The target was a DUF3768 domain-containing protein from Sphingomonas.

Target sequence: MTADTVSRTEPINTETVSRTARIAALSDRCRHGLDRNARHMITQNLRATLDQNGPVHGLLATSRLVKAIREYQFTADDGPERDFGAFDFDGHRVCFKVDCYEPSMEWGAEDPSDASATVRVMTIMLTSDY

Starting nanobody, numbered sequentially along the chain: QVKLQQSGGGLVQPGGSLRLSCAASESVIRHGKVGWYRQAPGNQRELVATILTAAVIDYADSVKGRFTISRDNAKNTVYLQMNNLEPGDTAVYYCNLVVLRGLGILESYWGQGTQVTVSS

Predicted starting complex, target first:
Amino acid sequence: MTADTVSRTEPINTETVSRTARIAALSDRCRHGLDRNARHMITQNLRATLDQNGPVHGLLATSRLVKAIREYQFTADDGPERDFGAFDFDGHRVCFKVDCYEPSMEWGAEDPSDASATVRVMTIMLTSDY
Amino acid sequence: QVKLQQSGGGLVQPGGSLRLSCAASESVIRHGKVGWYRQAPGNQRELVATILTAAVIDYADSVKGRFTISRDNAKNTVYLQMNNLEPGDTAVYYCNLVVLRGLGILESYWGQGTQVTVSS
Repeated sequence: MTADTVSRTEPINTETVSRTARIAALSDRCRHGLDRNARHMITQNLRATLDQNGPVHGLLATSRLVKAIREYQFTADDGPERDFGAFDFDGHRVCFKVDCYEPSMEWGAEDPSDASATVRVMTIMLTSDY
Repeated sequence: QVKLQQSGGGLVQPGGSLRLSCAASESVIRHGKVGWYRQAPGNQRELVATILTAAVIDYADSVKGRFTISRDNAKNTVYLQMNNLEPGDTAVYYCNLVVLRGLGILESYWGQGTQVTVSS
């Protein structure tokens, strides 16, 4: 038996890190608007907040909010899957959360790393909506 | 099904300290909003503190400067450190976890309650 057999042994951490990196990449695609199957939702309370100065102001505020979410800088507290973040926006505490579902949207996805078997939904809300 | 197991609490003299713990059965604490509530007999349950992230923490005015909420994601546990306790802090303390389910649905889970009694 030769060193070839030993050289093909994969470290136990490699599969977990690779899976987490795949999930993070899919979260990023969703957040960046690059996932054509994803859905973006805004809670009723946040929508009302964005629209409080009229529909034109609300449209512009929504565009700035989407940009802020795309530019969000993840911290160690946010975790490695890059599927949750919170920040100040226009004097409000807002957050976004990317959830992964089976295509029926009734149940959470069995394998979040498998883009072909999942639908991602990003929900944007006030932290007080929690 | 997420379950919240509380521990800590008990009898303490005024000026004393206690630390309450709330452990979740699943690794969801980092993604949920965790709160501590308290209810004295004959009163409505009132908010004490909430934590969503290290940067998003809120306290009731009556406990600011005395109580500290914190989270240990590795242990999937949230804590309430209560210092300089007063008789008015006597209540049953409940932890609460709010998580986002599919389709924008928020679900709320409650711990079993922990008695805190402050008396001389």

All structures and outcomes described here were computed, and none has been tested experimentally.

The first variant, V56F/G102F/G104D, strengthened the modelled interaction and became the template. In CDR2, Val56 had touched only the target's Thr127, whereas the larger phenylalanine also reached Ala86, Phe87, Asp88 and Arg93. In CDR3, Phe102 traded the glycine's backbone hydrogen bond to target Tyr101 for packing against Tyr101 and Trp107, while Asp104 made no lasting contact. The added aromatic surface probably helped, although the three substitutions were not separated here.

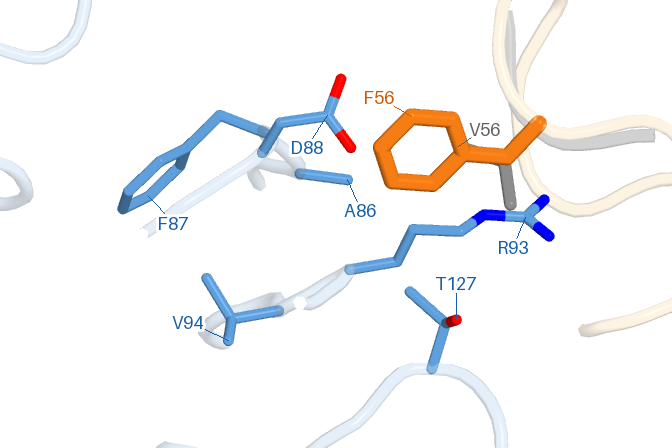
V56F beside target Ala86, Phe87, Asp88, Arg93 and Thr127, with the old side chain gray, the new one orange and target residues blue. Each close-up shows one of several predicted models, with close polar atoms joined by dashes; the discussion ignores those that don't recur across predictions.

With L52Y/L106I, computed binding fell sharply. In the template, Leu52 of CDR2 lay against the target's Phe84 and Thr127, and Leu106 of CDR3 against its Tyr130. The variant could not be placed reliably on the target, leaving it unclear which substitution was responsible.

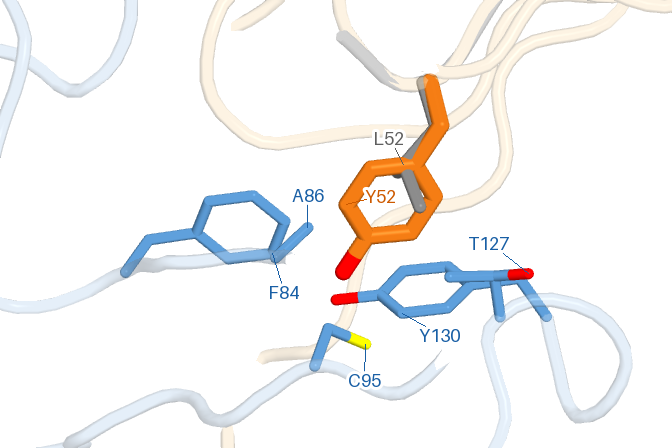
L52Y laid onto the template's pose, near target Phe84, Thr127 and Tyr130.

L103G was predicted to be tolerated, but brought no gain and was not kept. Leu103 had packed against target Tyr101 and formed a backbone hydrogen bond with it, and glycine did neither. These CDR3 contacts seemed dispensable, perhaps because the binder's Phe102 also covered Tyr101.

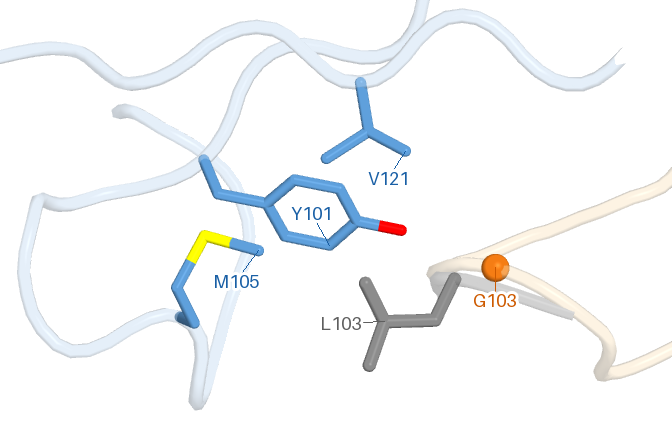
L103G near target Tyr101 and Met105.

K33N/F102L greatly underperformed the template in silico and gave no dependable pose. Lys33 in CDR1 had hydrogen-bonded to the backbone of target Thr127 and rested against Tyr130, while Phe102 had engaged Tyr101 and Trp107. Asparagine lacks the reach of lysine and leucine lacks an aromatic face, so either change could have been costly.

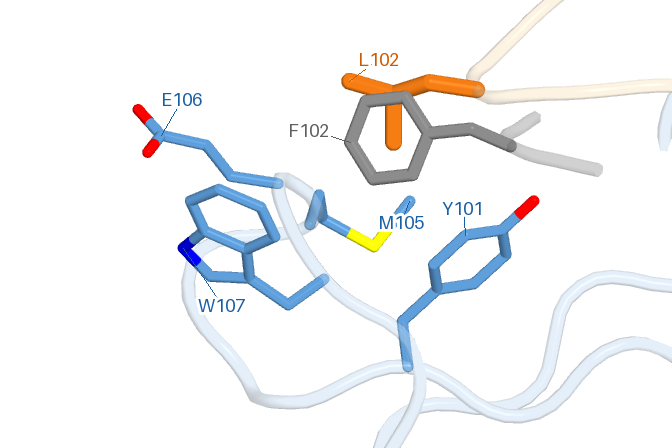
F102L near target Tyr101, Met105 and Trp107.

The modelled interaction weakened with F56I/L103Q, again without a trustworthy pose. Because Leu103 had been expendable, suspicion fell mainly on Ile56, which may have been unable to span the target surface from Ala86 to Arg93 as the ring had. A penalty from glutamine could not be excluded.

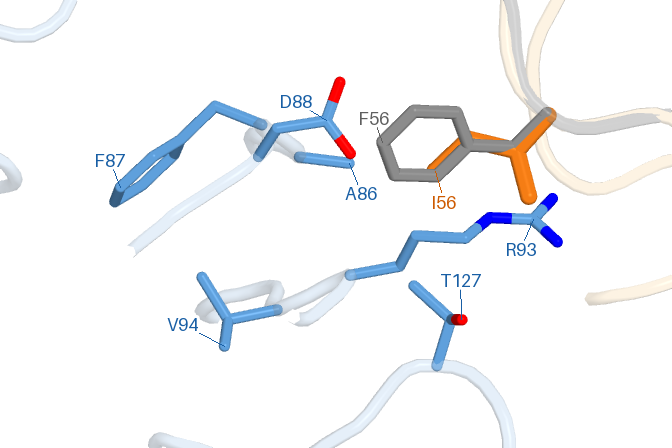
F56I laid onto the template's pose, near target Ala86, Phe87, Asp88, Arg93 and Thr127.

F56V/L103G/D104G was predicted to be damaging, and its placement was also uncertain. L103G alone had been neutral and Asp104 had no stable partner, which pointed to the loss of Phe56. Two further glycines might also have made CDR3 too flexible.

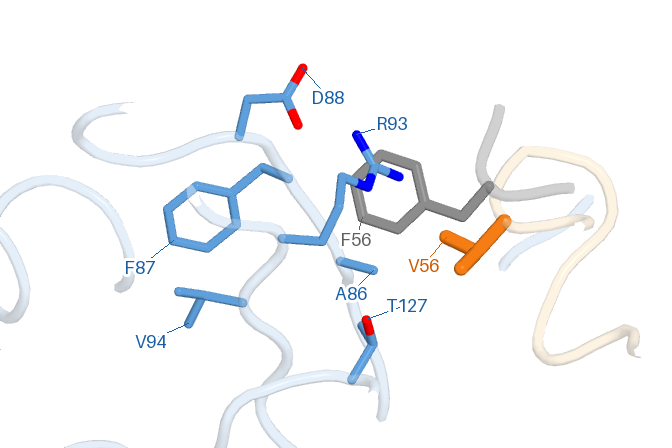
F56V near target Ala86, Phe87, Asp88, Arg93 and Thr127.

F56E left computed binding essentially unchanged, and the template was retained. Glutamate gave up the ring's packing but formed a salt bridge with target Arg93, which no longer paired with the binder's Asp58. Hydrogen bonds from binder His31 to Asp83 and from Lys33 to Thr127 also disappeared. Charge pairing apparently offered another way to use position 56.

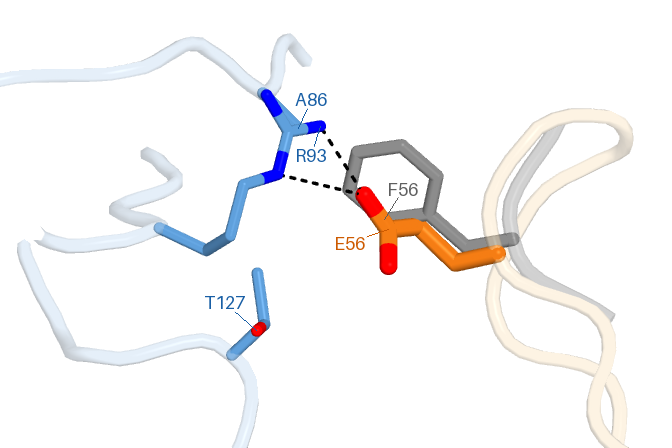
F56E near target Ala86, Arg93 and Thr127, with the old binder laid onto the new pose.

R30Y/A55R outperformed the template in silico and replaced it. In CDR1, Arg30 had lain against the target's Asp78 and Gly79, whereas tyrosine touched only Gly79. Neither residue at position 55 made a persistent contact, and Lys33 lost its hydrogen bond to Thr127. The contacts therefore did not explain the gain.

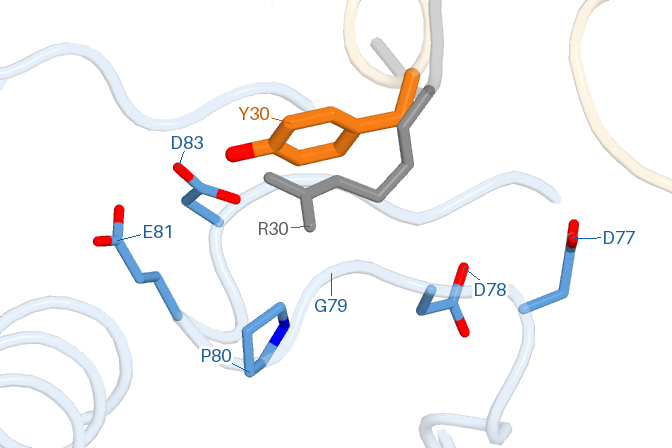
R30Y beside the target's Asp77, Asp78, Gly79 and Asp83.

Computed binding went down with H31W/D58F/F102M. Trp31 preserved the histidine's packing on target Phe84 and Lys97 and its backbone hydrogen bond to Tyr130. Met102 still touched Tyr101, with Trp107 replacing Met105 as its other partner. The clearest loss was in CDR2, where Phe58 could not reproduce the aspartate's salt bridge to Arg93, though the other substitutions may have contributed.

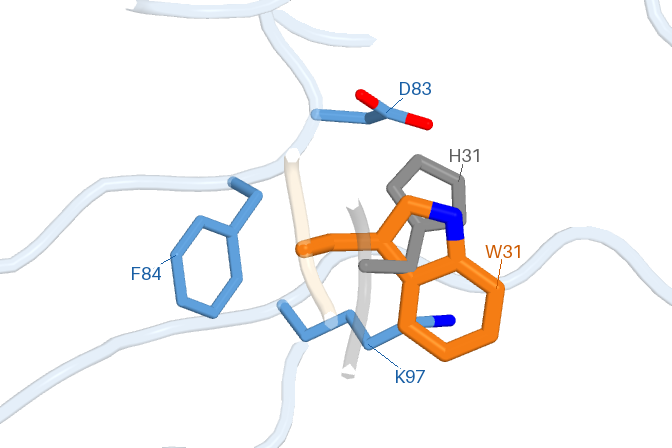
H31W near target Asp83, Phe84 and Lys97.

L52S alone was predicted to be severely damaging, and no reliable pose emerged. The leucine had packed against target Phe84 and Thr127. A small, polar serine presumably left this patch uncovered, suggesting that position 52 needed hydrophobic bulk.

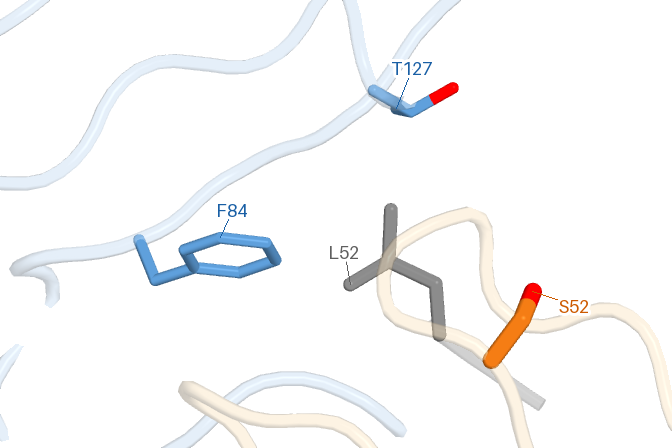
L52S near target Phe84 and Thr127.

On its own, F56V made the modelled interaction much weaker. Valine held on to target Ala86 but lost Phe87, Asp88, Arg93 and Thr127. This isolated the value of Phe56 and supported its part in the first variant's gain. Short and branched close to the backbone, valine seemed to offer neither the ring's coverage nor glutamate's charge.

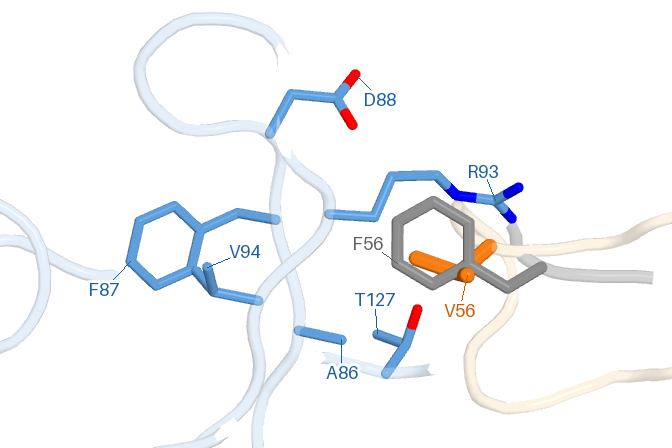
F56V beside target Ala86, Phe87, Asp88, Arg93 and Thr127.

L52Y/F56L performed on a par with the template in silico and was not adopted. Tyr52 maintained the packing on target Phe84 and Thr127 and added a hydrogen bond to the Thr127 backbone. Leu56 retained only Ala86 and Arg93, while binder Arg55 gained a hydrogen bond to the backbone of target Gln73. Tyrosine could thus fit at position 52, so its earlier failure may have reflected L106I or crowding beside Phe56.

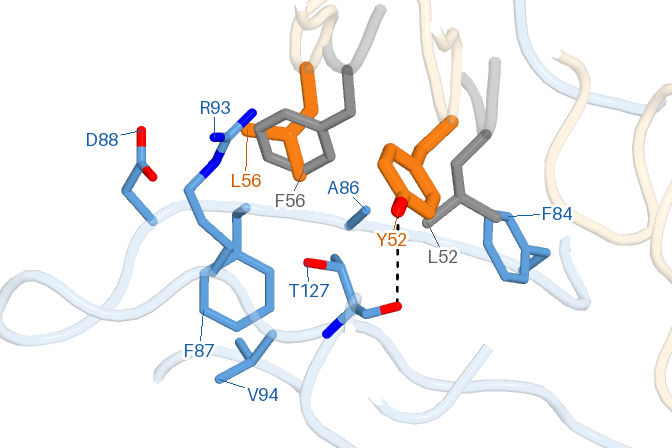
L52Y/F56L near target Phe84, Ala86, Arg93 and Thr127.

L52I/L100R was predicted to be advantageous and became the template. Isoleucine kept the leucine's contacts with target Phe84 and Thr127. In CDR3, Leu100 had packed on Lys97 and Thr123, whereas arginine lay against Met125 and hydrogen-bonded to the backbone of Asp129. Its long aliphatic stem and polar tip plausibly suited this mixed surface, but neither substitution was tested alone.

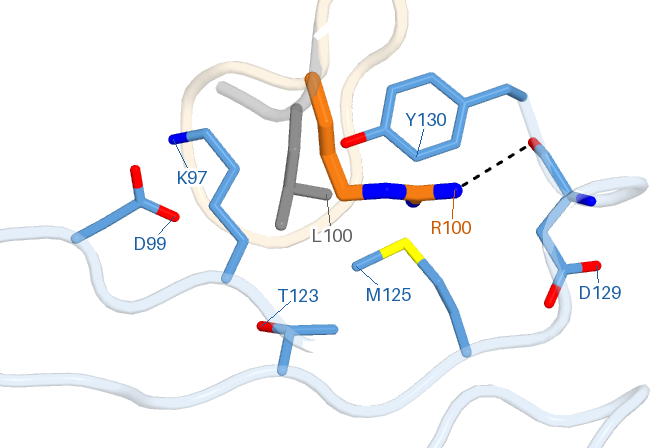
L100R near target Lys97, Thr123, Met125 and Asp129.

H31A raised computed binding further and was carried forward. Like histidine, alanine packed against target Phe84 and Lys97 and formed a backbone hydrogen bond to Tyr130. The unchanged contacts did not account for the gain, although a methyl group may have fitted with less strain or a smaller cost for shedding water.

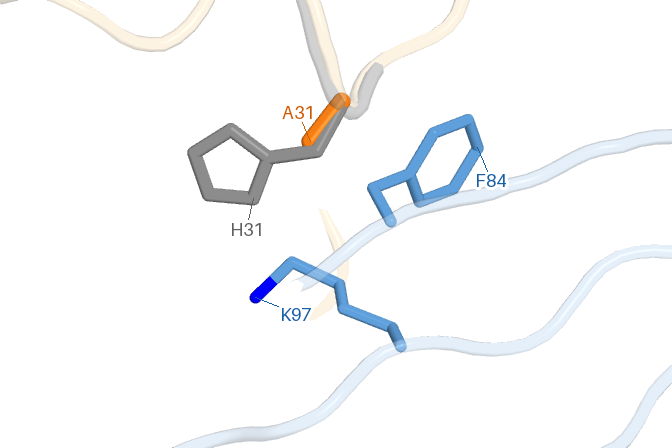
H31A near target Phe84 and Lys97.

With A31M/D58E/L103D, the modelled interaction became far weaker and the nanobody shifted on the target. Met31 left Phe84 and Tyr130 for Asp99, Tyr101 and Gly108, with a backbone hydrogen bond to Lys97. Glu58 lost the salt bridge to Arg93 despite keeping the charge, and Asp103 lost contact with Tyr101. Binder Tyr30 also came away from Gly79 and Asp83. New contacts near target Trp107 evidently did not compensate, and no single substitution could be blamed.

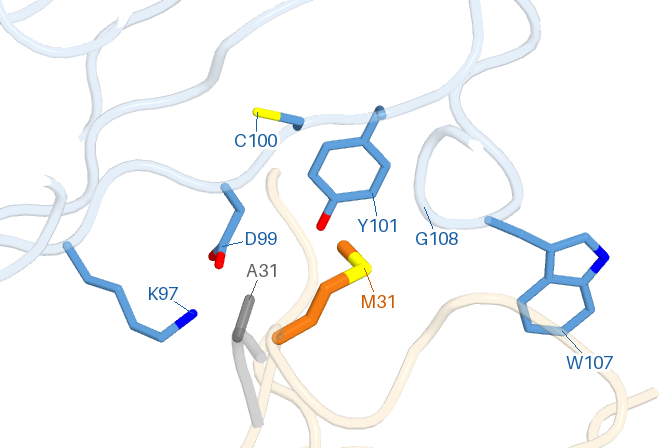
A31M near target Lys97, Asp99, Tyr101 and Gly108, with the old binder laid onto the new pose.

The best design overall carried R30Y/H31A/L52I/A55R/V56F/L100R/G102F/G104D. It far outperformed the starting nanobody in silico, and its interface was predicted with confidence.

Final sequence: QVKLQQSGGGLVQPGGSLRLSCAASESVIYAGKVGWYRQAPGNQRELVATIITARFIDYADSVKGRFTISRDNAKNTVYLQMNNLEPGDTAVYYCNLVVRRFLDILESYWGQGTQVTVSS

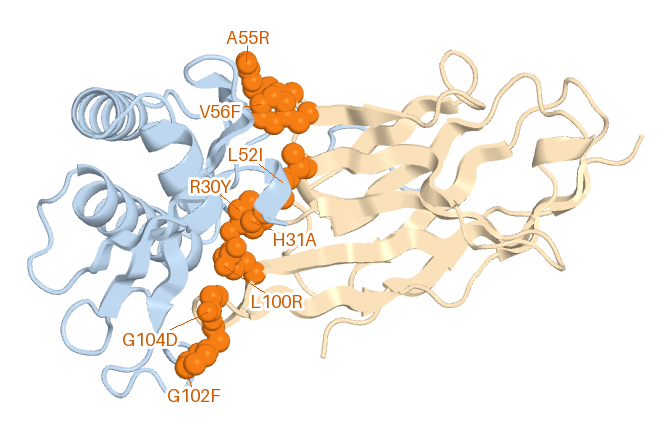
The final complex, with the target pale blue, the binder pale orange and side chains that differ from the start as orange spheres.

The predictions favored a binder that covered the target's exposed strands with CDR2. The firmest evidence was for phenylalanine at position 56, spanning Ala86 to Asp88, Arg93 and Thr127, and for a sizeable hydrophobic residue at position 52, against Thr127 and its neighbors. Alanine was preferred to histidine at position 31, beside Phe84 and Lys97. Support from combined substitutions was less direct, but favored Tyr30 at the target's Gly79 and Asp83, Asp58 paired with Arg93, Arg100 over Met125, and Phe102 against Tyr101, Met105 and Trp107. The binder's Lys33, Val98 and Leu106 gathered around target Tyr130, and its framework residues Arg71 and Asn73 held Asp77, whereas the Leu103 side chain appeared optional.

The clearest residues to avoid were serine at position 52 and valine, and probably isoleucine, at position 56. Variants that replaced Lys33, Asp58, Phe102 or Leu106, or put a bulky residue at position 31, also fared worse in the predictions, though always alongside other substitutions.